# Substitutions at a nanobody interface with actinodefensin-associated protein B

A helical tryptophan was the landmark of the site on actinodefensin-associated protein B from Promicromonosporaceae, where three side chains of the starting nanobody (VHH) met its broad ring. All structures and binding effects described here were predicted by computation, and none was measured.

Target sequence, possibly one domain of the protein: MALRYRLADQVTSTPTPDGGSVLIDVARDRVYALNPTAAALLCTLVEGPGGPIPDIVERIARQDDTQAATWTEHLRTTLLGGRLIQEAGA

Starting nanobody: QVQLVETGGGLVQAGGSLRLSCAASGSTFSIKVMGWFRQAPGKEREFVATINVISGRTYYADSVKGRFTISRDNGKNMVYLQMHSLKPEDTAIYYCAASRADFAFMPEDYDYWGQGTQVTVSS

Folding the sequences together gives this model.
């Protein structure tokens, strides 16, 4: 697994008032809605290991200590497969 | 406006099987994720399973993996939870939930909720 990720060059992110975000793929003219949990998990992918851990992610880990990692992995593979994120260099 | 109605709950012996159904009606075009949560007496509502109704991708709580299967019908108006190898600890009210977001994990991520259906597993 790569250490960090970044939004693909054609993708922009806009925060929403509820704490989520909207990803816009301008090359494919598509819009993706991320609820606050998904937006927080994306932040962990961008920050990489050792970055700040959002409160939502800590709450998930308290209920099931592998669940945050599982959901982060599902988000990562889905966004990579859709070319919405890409590996970032160190 | 979306209305969700669960059916299929009931009393079953441990080791048994049960199939829950969730019918969605109203402005369902905007729904991207549907899922099941459950709440036992005195506990918080917990995640069980979710399905992205566009892609078909599924996710499960560790406690139900291998025993429960979430699925959908064509047209994305019905979602099912097939439960096998039921245990007394599966006893809860099961809620169907739906989200307009492409990813939804926590109860707070869901926009619409059903009224719930009781599942009781006796030993």
């Amino acid at each position: 697994m790569a250490l960090r990720y970044r939004l693909a060059d054609q993708v922009t992110s806009t925060p929403t008032p509820d704490g989520g975000s909207v990803l816009i793929d301008v090359a494919r003219d598509r819009v993706y809605a991320l609820n606050p949990t998904a937006a927080a998990l994306l932040c962990t992918l961008v920050e990489g290991p050792g970055g700040p851990i959002p409160d939502i992610v800590e709450r998930i880990a308290r209920q099931d200590d592998t669940q945050a990692a599982t959901w982060t992995e599902h988000l990562r593979t889905t966004l990579l497969g859709g070319r919405l994120i890409q590996e970032a260099g160190a | 406006q979306v209305q969700l109605v669960e059916t299929g709950g009931g009393l079953v012996q441990a080791g048994g099987s049960l199939r829950l159904s969730c019918a969605a009606s109203g402005s369902t075009f905007s729904i991207k994720v549907m899922g099941w949560f459950r709440q036992a007496p005195g506990k918080e509502r917990e995640f069980v399973a979710t399905i992205n109704v566009i892609s078909g991708r599924t996710y499960y709580a560790d406690s139900v993996k291998g025993r429960f299967t979430i699925s959908r019908d064509n047209g994305k108006n019905m979602v099912y939870l097939q439960m096998h190898s039921l245990k007394p600890e599966d006893t809860a009210i099961y809620y169907c939930a739906a989200s307009r977001a492409d990813f939804a994990f926590m109860p707070e991520d869901y926009d619409y909720w059903g009224q719930g259906t009781q599942v009781t597993v006796s030993s």

Residues were numbered sequentially along each chain, without an antibody numbering scheme. The landmark, target Trp71, touched the binder's framework residue Phe47 and its CDR3 residues Phe105 and Met106. CDR3 also ran along the target strand containing Tyr32, Ala33 and Leu34, while CDR2 faced target His74 and Thr78. Each mutant was compared with its parent, the best design up to that point.

## CDR3 and CDR2 against the target helices

The first mutant changed binder phenylalanine 105 to leucine. The phenyl ring had rested against target Thr37, Ala38, Leu41 and Trp71. The predicted effect was strongly negative, and the starting design remained the parent. No reliable binding arrangement emerged. Leucine is also hydrophobic, so the result suggested that this space between helices needed the reach or flat face of an aromatic ring.

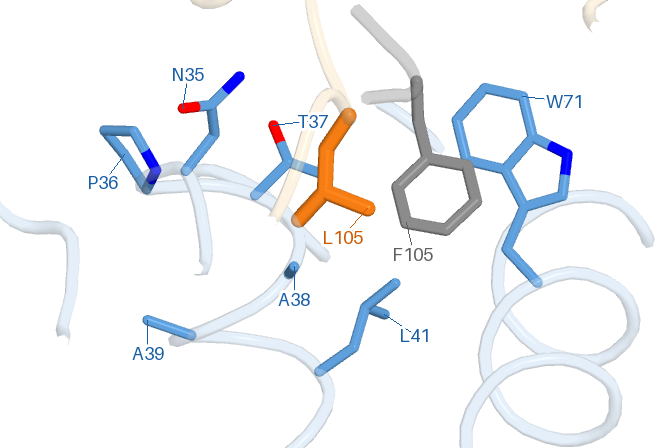
Binder phenylalanine 105 to leucine, overlaid on the parent's pose near target Thr37, Leu41 and Trp71, with the old side chain gray, the new one orange and target residues blue. The close-ups each come from a single predicted structure, whose polar contacts are dashed; the description keeps to bonds found in a majority of the models.

The next mutant combined arginine 57 to serine in CDR2 with phenylalanine 105 to tryptophan in CDR3. Arg57 had leaned on target Thr78, and Phe105 had occupied the space beside Trp71. The pair had a large positive predicted effect and was carried forward.

Trp105 kept all the phenylalanine's partners and added packing and a hydrogen bond with target His74, whereas Ser57 only grazed His74 and Thr78. Binder Lys32 gained a hydrogen bond to the target Val31 backbone, and binder Tyr59 reached Thr70 and Trp71. Some contacts disappeared, including the salt bridge from binder Glu108 to target Arg59. A larger ring with a hydrogen-bond donor plausibly helped, but neither substitution was tested alone.

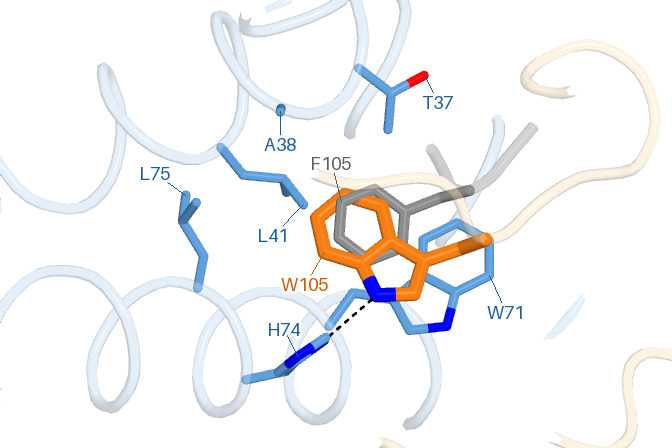
Binder phenylalanine 105 to tryptophan among target Thr37, Leu41, Trp71 and His74.

Two CDR3 neighbors were then changed, phenylalanine 103 to aspartate and alanine 104 to phenylalanine. Phe103 had nestled among target Leu34, Ala38, His74, Leu75, Thr78 and Leu79, with its backbone hydrogen-bonded to Asn35, which Ala104 only brushed. The predicted effect was sharply negative, and both were discarded. The binder could not be placed with confidence. Either a charge among leucines or added bulk beside Asn35 could have been responsible.

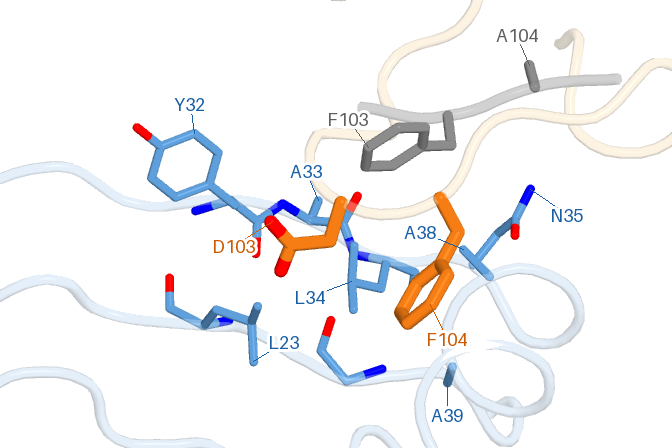
Binder phenylalanine 103 to aspartate and alanine 104 to phenylalanine, overlaid on the parent's pose near target Tyr32, Leu34 and Asn35.

A single substitution, binder phenylalanine 103 to leucine, replaced the same ring in the target's leucine-rich pocket. Its predicted effect was also strongly negative, so the parent stood. No dependable complex was obtained even though no charge had been introduced, which implied that a smaller aliphatic side chain filled the pocket poorly.

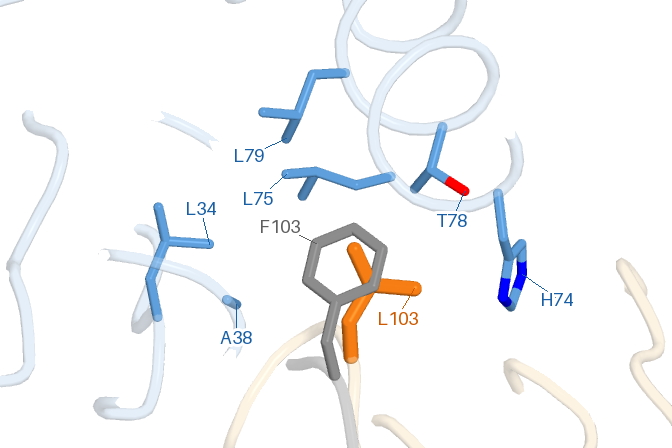
Binder phenylalanine 103 to leucine beside target Leu34, Leu75, Thr78 and Leu79.

Another CDR3 mutant paired alanine 101 to serine with tryptophan 105 to phenylalanine. Ala101 had touched target Asn35, and Trp105 had lain against Trp71 while bonding to His74. A large negative predicted effect ruled the pair out. The pose became uncertain. Loss of the His74 bond may have contributed, but phenylalanine had supported an interface in the starting design, and the share due to Ser101 was unknown.

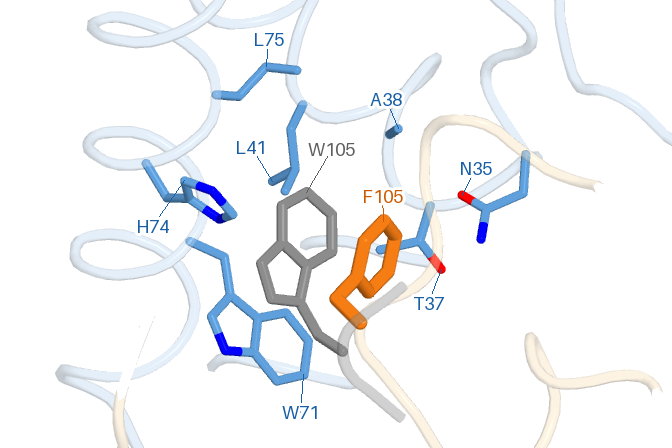
Binder tryptophan 105 to phenylalanine, overlaid on the parent's pose near target Leu41, Trp71 and His74.

The ring facing target Leu34, Leu75 and Leu79 was next exchanged by mutating binder phenylalanine 103 to tryptophan. The predicted effect was positive, and this mutant became the parent. Trp103 retained the leucine and Thr78 contacts and the backbone bond to Asn35. It gave up Ala38 and His74, but reached Tyr32 and formed a hydrogen bond with Thr78. An indole probably suited a hydrophobic pocket with a hydroxyl at its edge.

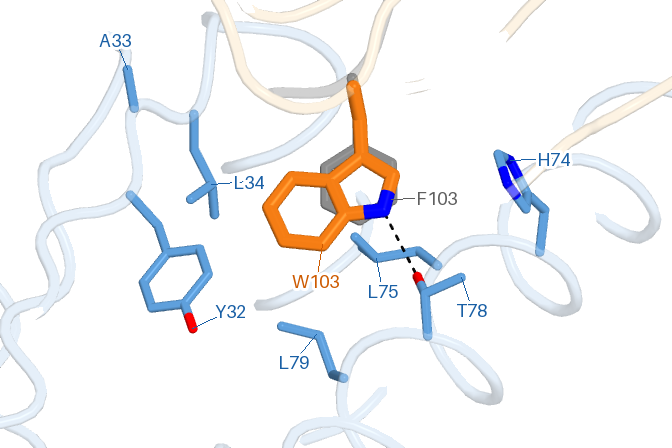
Binder phenylalanine 103 to tryptophan among target Tyr32, Leu34, Leu75, Thr78 and Leu79.

## The Asn35 loop and the His74 surface

In CDR3, aspartate 109 to isoleucine replaced a side chain that had hydrogen-bonded to target Asn35. The predicted effect was strongly negative, and Asp109 was kept. The mutant had no well-defined placement, perhaps because a branched hydrocarbon offered nothing to the polar groups of Asn35 and nearby Thr37.

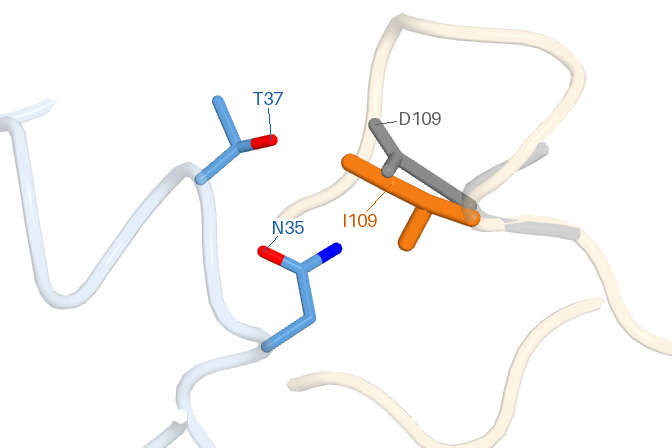
Binder aspartate 109 to isoleucine, overlaid on the parent's pose beside target Asn35 and Thr37.

Serine 57 to glycine removed a CDR2 side chain in marginal contact with target His74 and Thr78. The predicted effect was neutral, leaving the parent in place. Gly57 made no consistent contact, although binder Met106 picked up target Ile60 and binder Asp109 bonded to Thr37. The serine apparently contributed little in this parent.

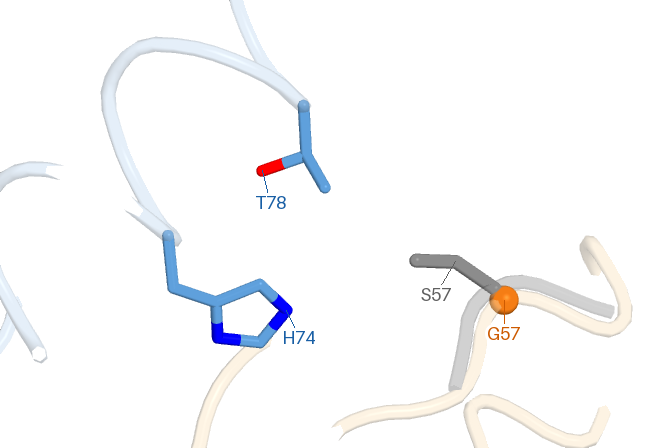
Binder serine 57 to glycine near target His74 and Thr78.

Binder tryptophan 105 to aspartate altered the residue enclosed by target Thr37, Ala38, Leu41, Trp71 and Leu75 and hydrogen-bonded to His74. The substitution was rejected for its large negative predicted effect. No credible pose remained. A short carboxylate would be expected to leave this largely nonpolar cleft unfilled and to be costly to remove from water.

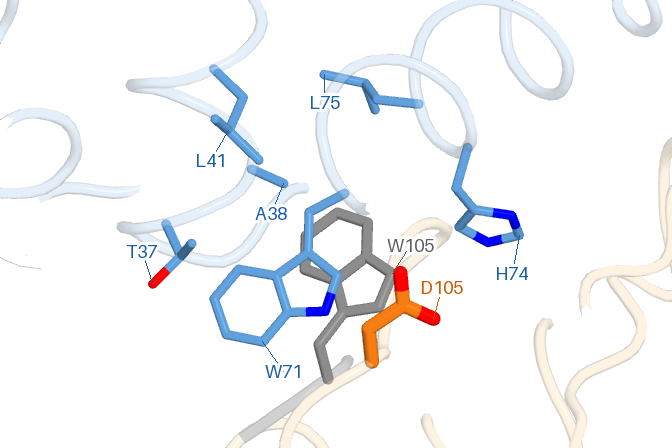
Binder tryptophan 105 to aspartate among target Leu41, Trp71, His74 and Leu75.

In CDR2, tyrosine 59 to asparagine replaced a ring that had spanned target Thr70, Trp71 and His74. Here the predicted effect was strongly negative, and the tyrosine stayed. The complex was too uncertain for contacts to be assigned. A polar amide may have been a poor match for this helix face, although the result did not show that a ring was required.

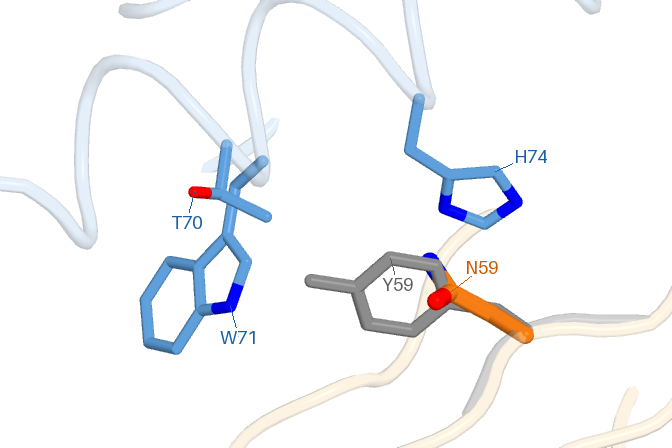
Binder tyrosine 59 to asparagine, overlaid on the parent's pose against target Thr70, Trp71 and His74.

Binder aspartate 109 to histidine put an imidazole in place of the carboxylate bonded to target Asn35. With a strongly negative predicted effect, the mutant was set aside. Its orientation on the target was unresolved. Because histidine can also form hydrogen bonds, polarity alone seemed insufficient, and the small size or negative charge of aspartate probably mattered.

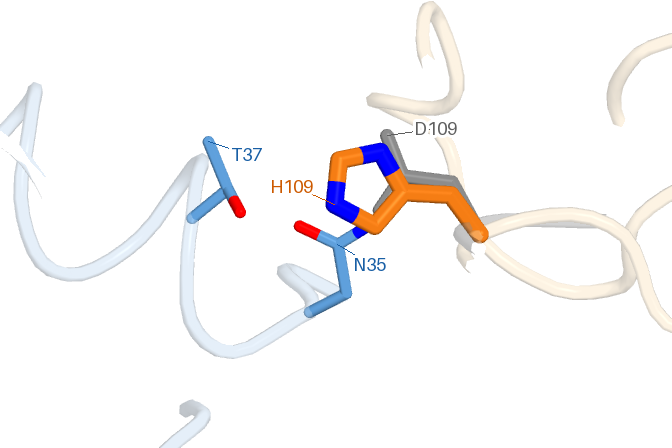
Binder aspartate 109 to histidine, overlaid on the parent's pose beside target Asn35 and Thr37.

## The strand edge and the helical flank

Lysine 32 to tryptophan changed the CDR1 residue that had donated a hydrogen bond to the backbone of target Val31. The predicted effect was large and negative, and Lys32 was retained. No trustworthy model of the complex resulted. A rigid, bulky indole may have crowded a strand edge that accommodated the slender lysine.

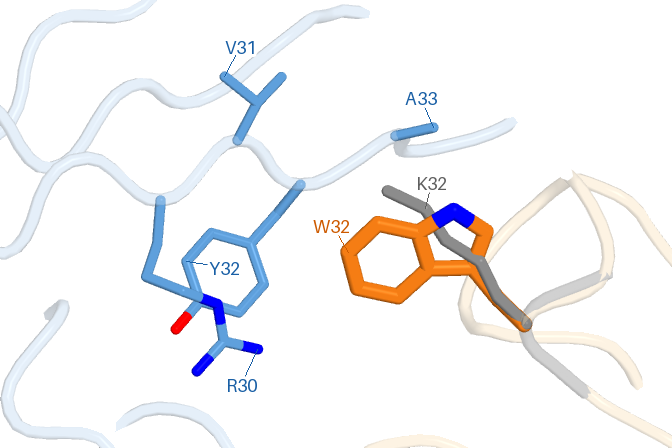
Binder lysine 32 to tryptophan, overlaid on the parent's pose near target Arg30, Val31, Tyr32 and Ala33.

Tyrosine 59 to threonine shortened the CDR2 side chain lying across target Thr70, Trp71 and His74. This had a positive predicted effect and gave a new parent. Thr59 only skimmed those residues, but binder Phe47 settled against target Trp71, Ser57 hydrogen-bonded to target His74, and framework Asp62 bonded to target Thr66. The bonds from binder Lys32 to Val31 and from Asp109 to Asn35 were lost.

A smaller residue may have let neighboring parts of the binder approach the helix. Size could not be the whole explanation, given the asparagine result, and threonine's methyl group or branched shape may have made the difference.

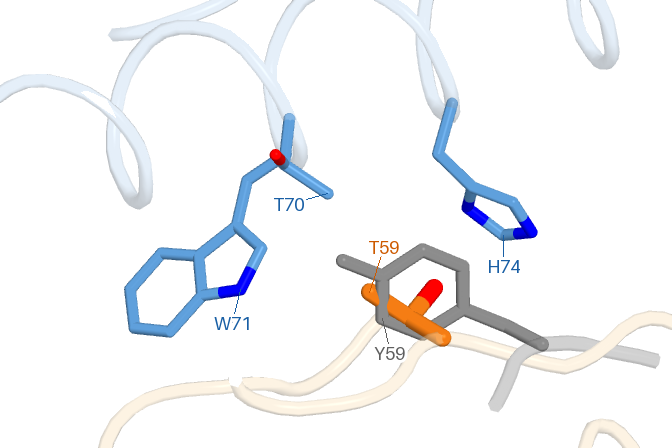
Binder tyrosine 59 to threonine beside target Thr70, Trp71 and His74.

Aspartate 102 to glutamate lengthened a CDR3 side chain by one methylene. Asp102 had contacted target Tyr32 and bonded to the Ala33 backbone through both its own backbone and its side chain. The predicted effect was strongly negative, so the aspartate remained. The binder no longer adopted a clear pose. Since the charge was unchanged, pairing with the strand probably depended on the exact reach of the carboxylate.

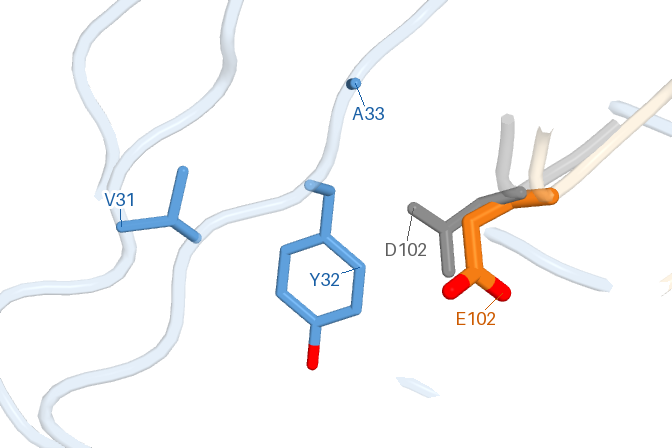
Binder aspartate 102 to glutamate alongside target Val31, Tyr32 and Ala33.

## The cleft between Thr37 and Trp71

One CDR3 mutant carried tryptophan 105 to isoleucine together with aspartate 109 to arginine. In this parent, Trp105 had contacted target Thr37, Ala38, Leu41, Trp71 and Leu75 without its earlier His74 bond, while Asp109 had touched Asn35 and bonded to Thr37. Their joint predicted effect was strongly negative, and neither was kept. No interface could be defined. Ring loss and charge reversal were both plausible causes.

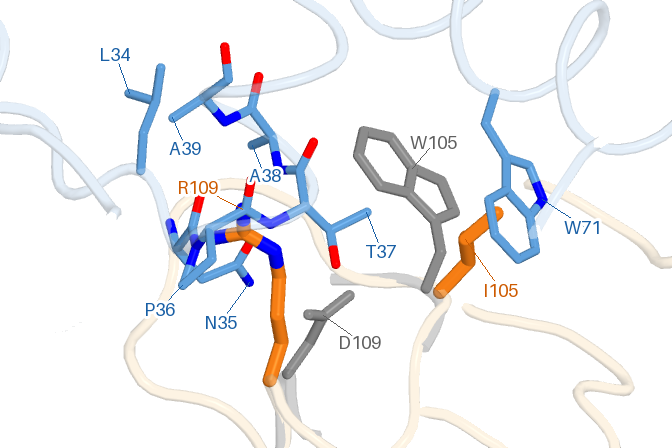
Binder tryptophan 105 to isoleucine and aspartate 109 to arginine, overlaid on the parent's pose near target Asn35, Thr37 and Trp71.

Alanine 101 to glutamate was then combined with tryptophan 105 to glutamate, changing the binder residues that had met target Asn35 and the Trp71 cleft, respectively. A large negative predicted effect left the parent unchanged. The placement was again unreliable. A buried charge at 105 would fit the earlier aspartate result, although Glu101 could also have interfered.

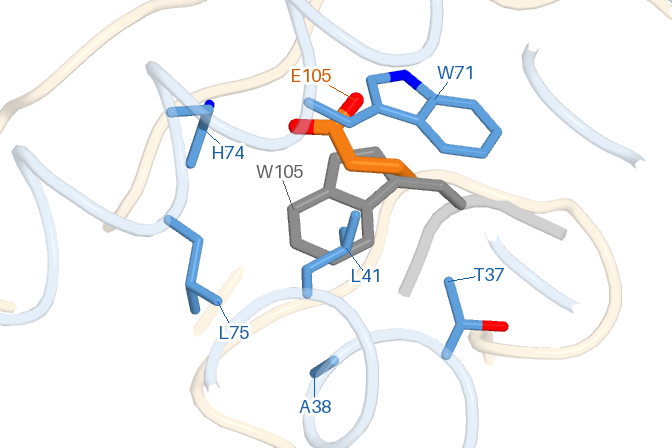
Binder tryptophan 105 to glutamate among target Thr37, Leu41, Trp71 and Leu75.

Binder tryptophan 105 to tyrosine substituted a phenol for the indole lying against target Thr37, Ala38, Leu41, Trp71 and Leu75. The predicted effect was positive, and the tyrosine was adopted. It kept Thr37, Leu41 and Trp71, relinquished Ala38 and Leu75, and both touched and hydrogen-bonded to His74. Elsewhere, binder Asp62 traded its bond with target Thr66 for simple packing, and Trp103 stopped packing against target Thr78 while remaining bonded to it. Tyrosine probably preserved the aromatic contact while presenting a better-placed polar group to His74.

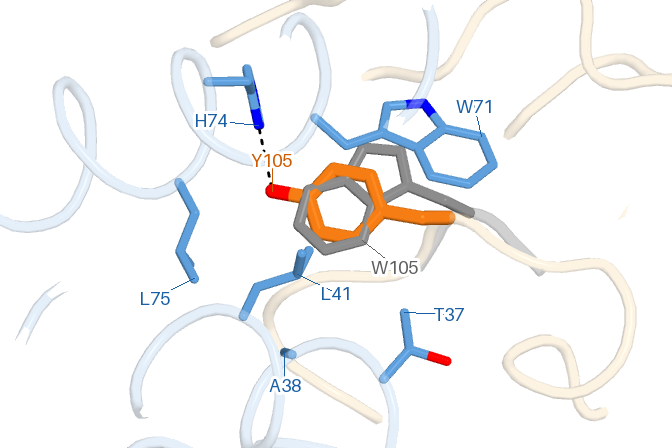
Binder tryptophan 105 to tyrosine among target Thr37, Leu41, Trp71 and His74.

Binder tyrosine 105 to leucine placed an aliphatic group where the phenol had met target Thr37, Leu41, Trp71 and His74. Its predicted effect was strongly negative, and Tyr105 was retained. As with the earlier leucine at this position, no convincing pose was found, which supported the need for a ring.

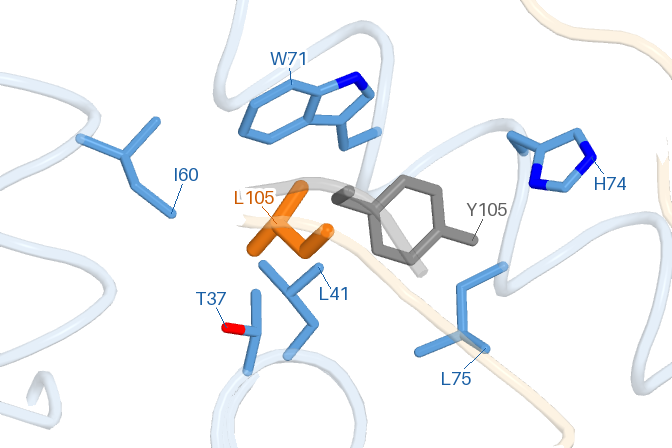
Binder tyrosine 105 to leucine, overlaid on the parent's pose near target Leu41, Ile60, Trp71 and His74.

## The whole interface

The best design carried arginine 57 to serine, tyrosine 59 to threonine, phenylalanine 103 to tryptophan and phenylalanine 105 to tyrosine. Their combined predicted effect relative to the start was strongly positive, and the interface was modelled with confidence.

Final nanobody: QVQLVETGGGLVQAGGSLRLSCAASGSTFSIKVMGWFRQAPGKEREFVATINVISGSTTYADSVKGRFTISRDNGKNMVYLQMHSLKPEDTAIYYCAASRADWAYMPEDYDYWGQGTQVTVSS

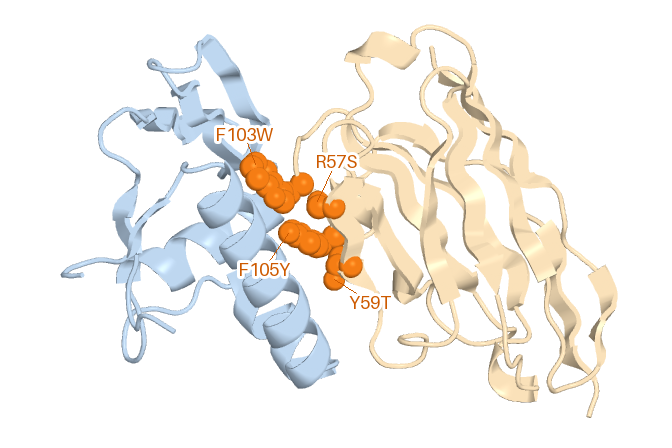
The final complex, with the target pale blue, the binder pale orange and the side chains that differ from the start as orange spheres.

The predictions favored a binder anchored by two aromatic CDR3 residues, each also able to form a hydrogen bond. Tryptophan at 103 filled the pocket of target Leu34, Leu75 and Leu79 and bonded to Thr78, while tyrosine at 105 lay against Trp71 and bonded to His74. Aspartate was preferred at binder position 102, facing the Ala33 backbone, and at 109, facing Asn35 and Thr37. In CDR2, threonine was favored at 59, and either serine or glycine was tolerated at 57. Binder Phe47 and Met106 against target Trp71, and the Glu108 salt bridge to target Arg59, were present in the final model but were never varied.

The predictions disfavored aliphatic or acidic side chains at either anchor, a longer acid at 102, isoleucine or histidine at 109, asparagine at 59 and tryptophan at 32.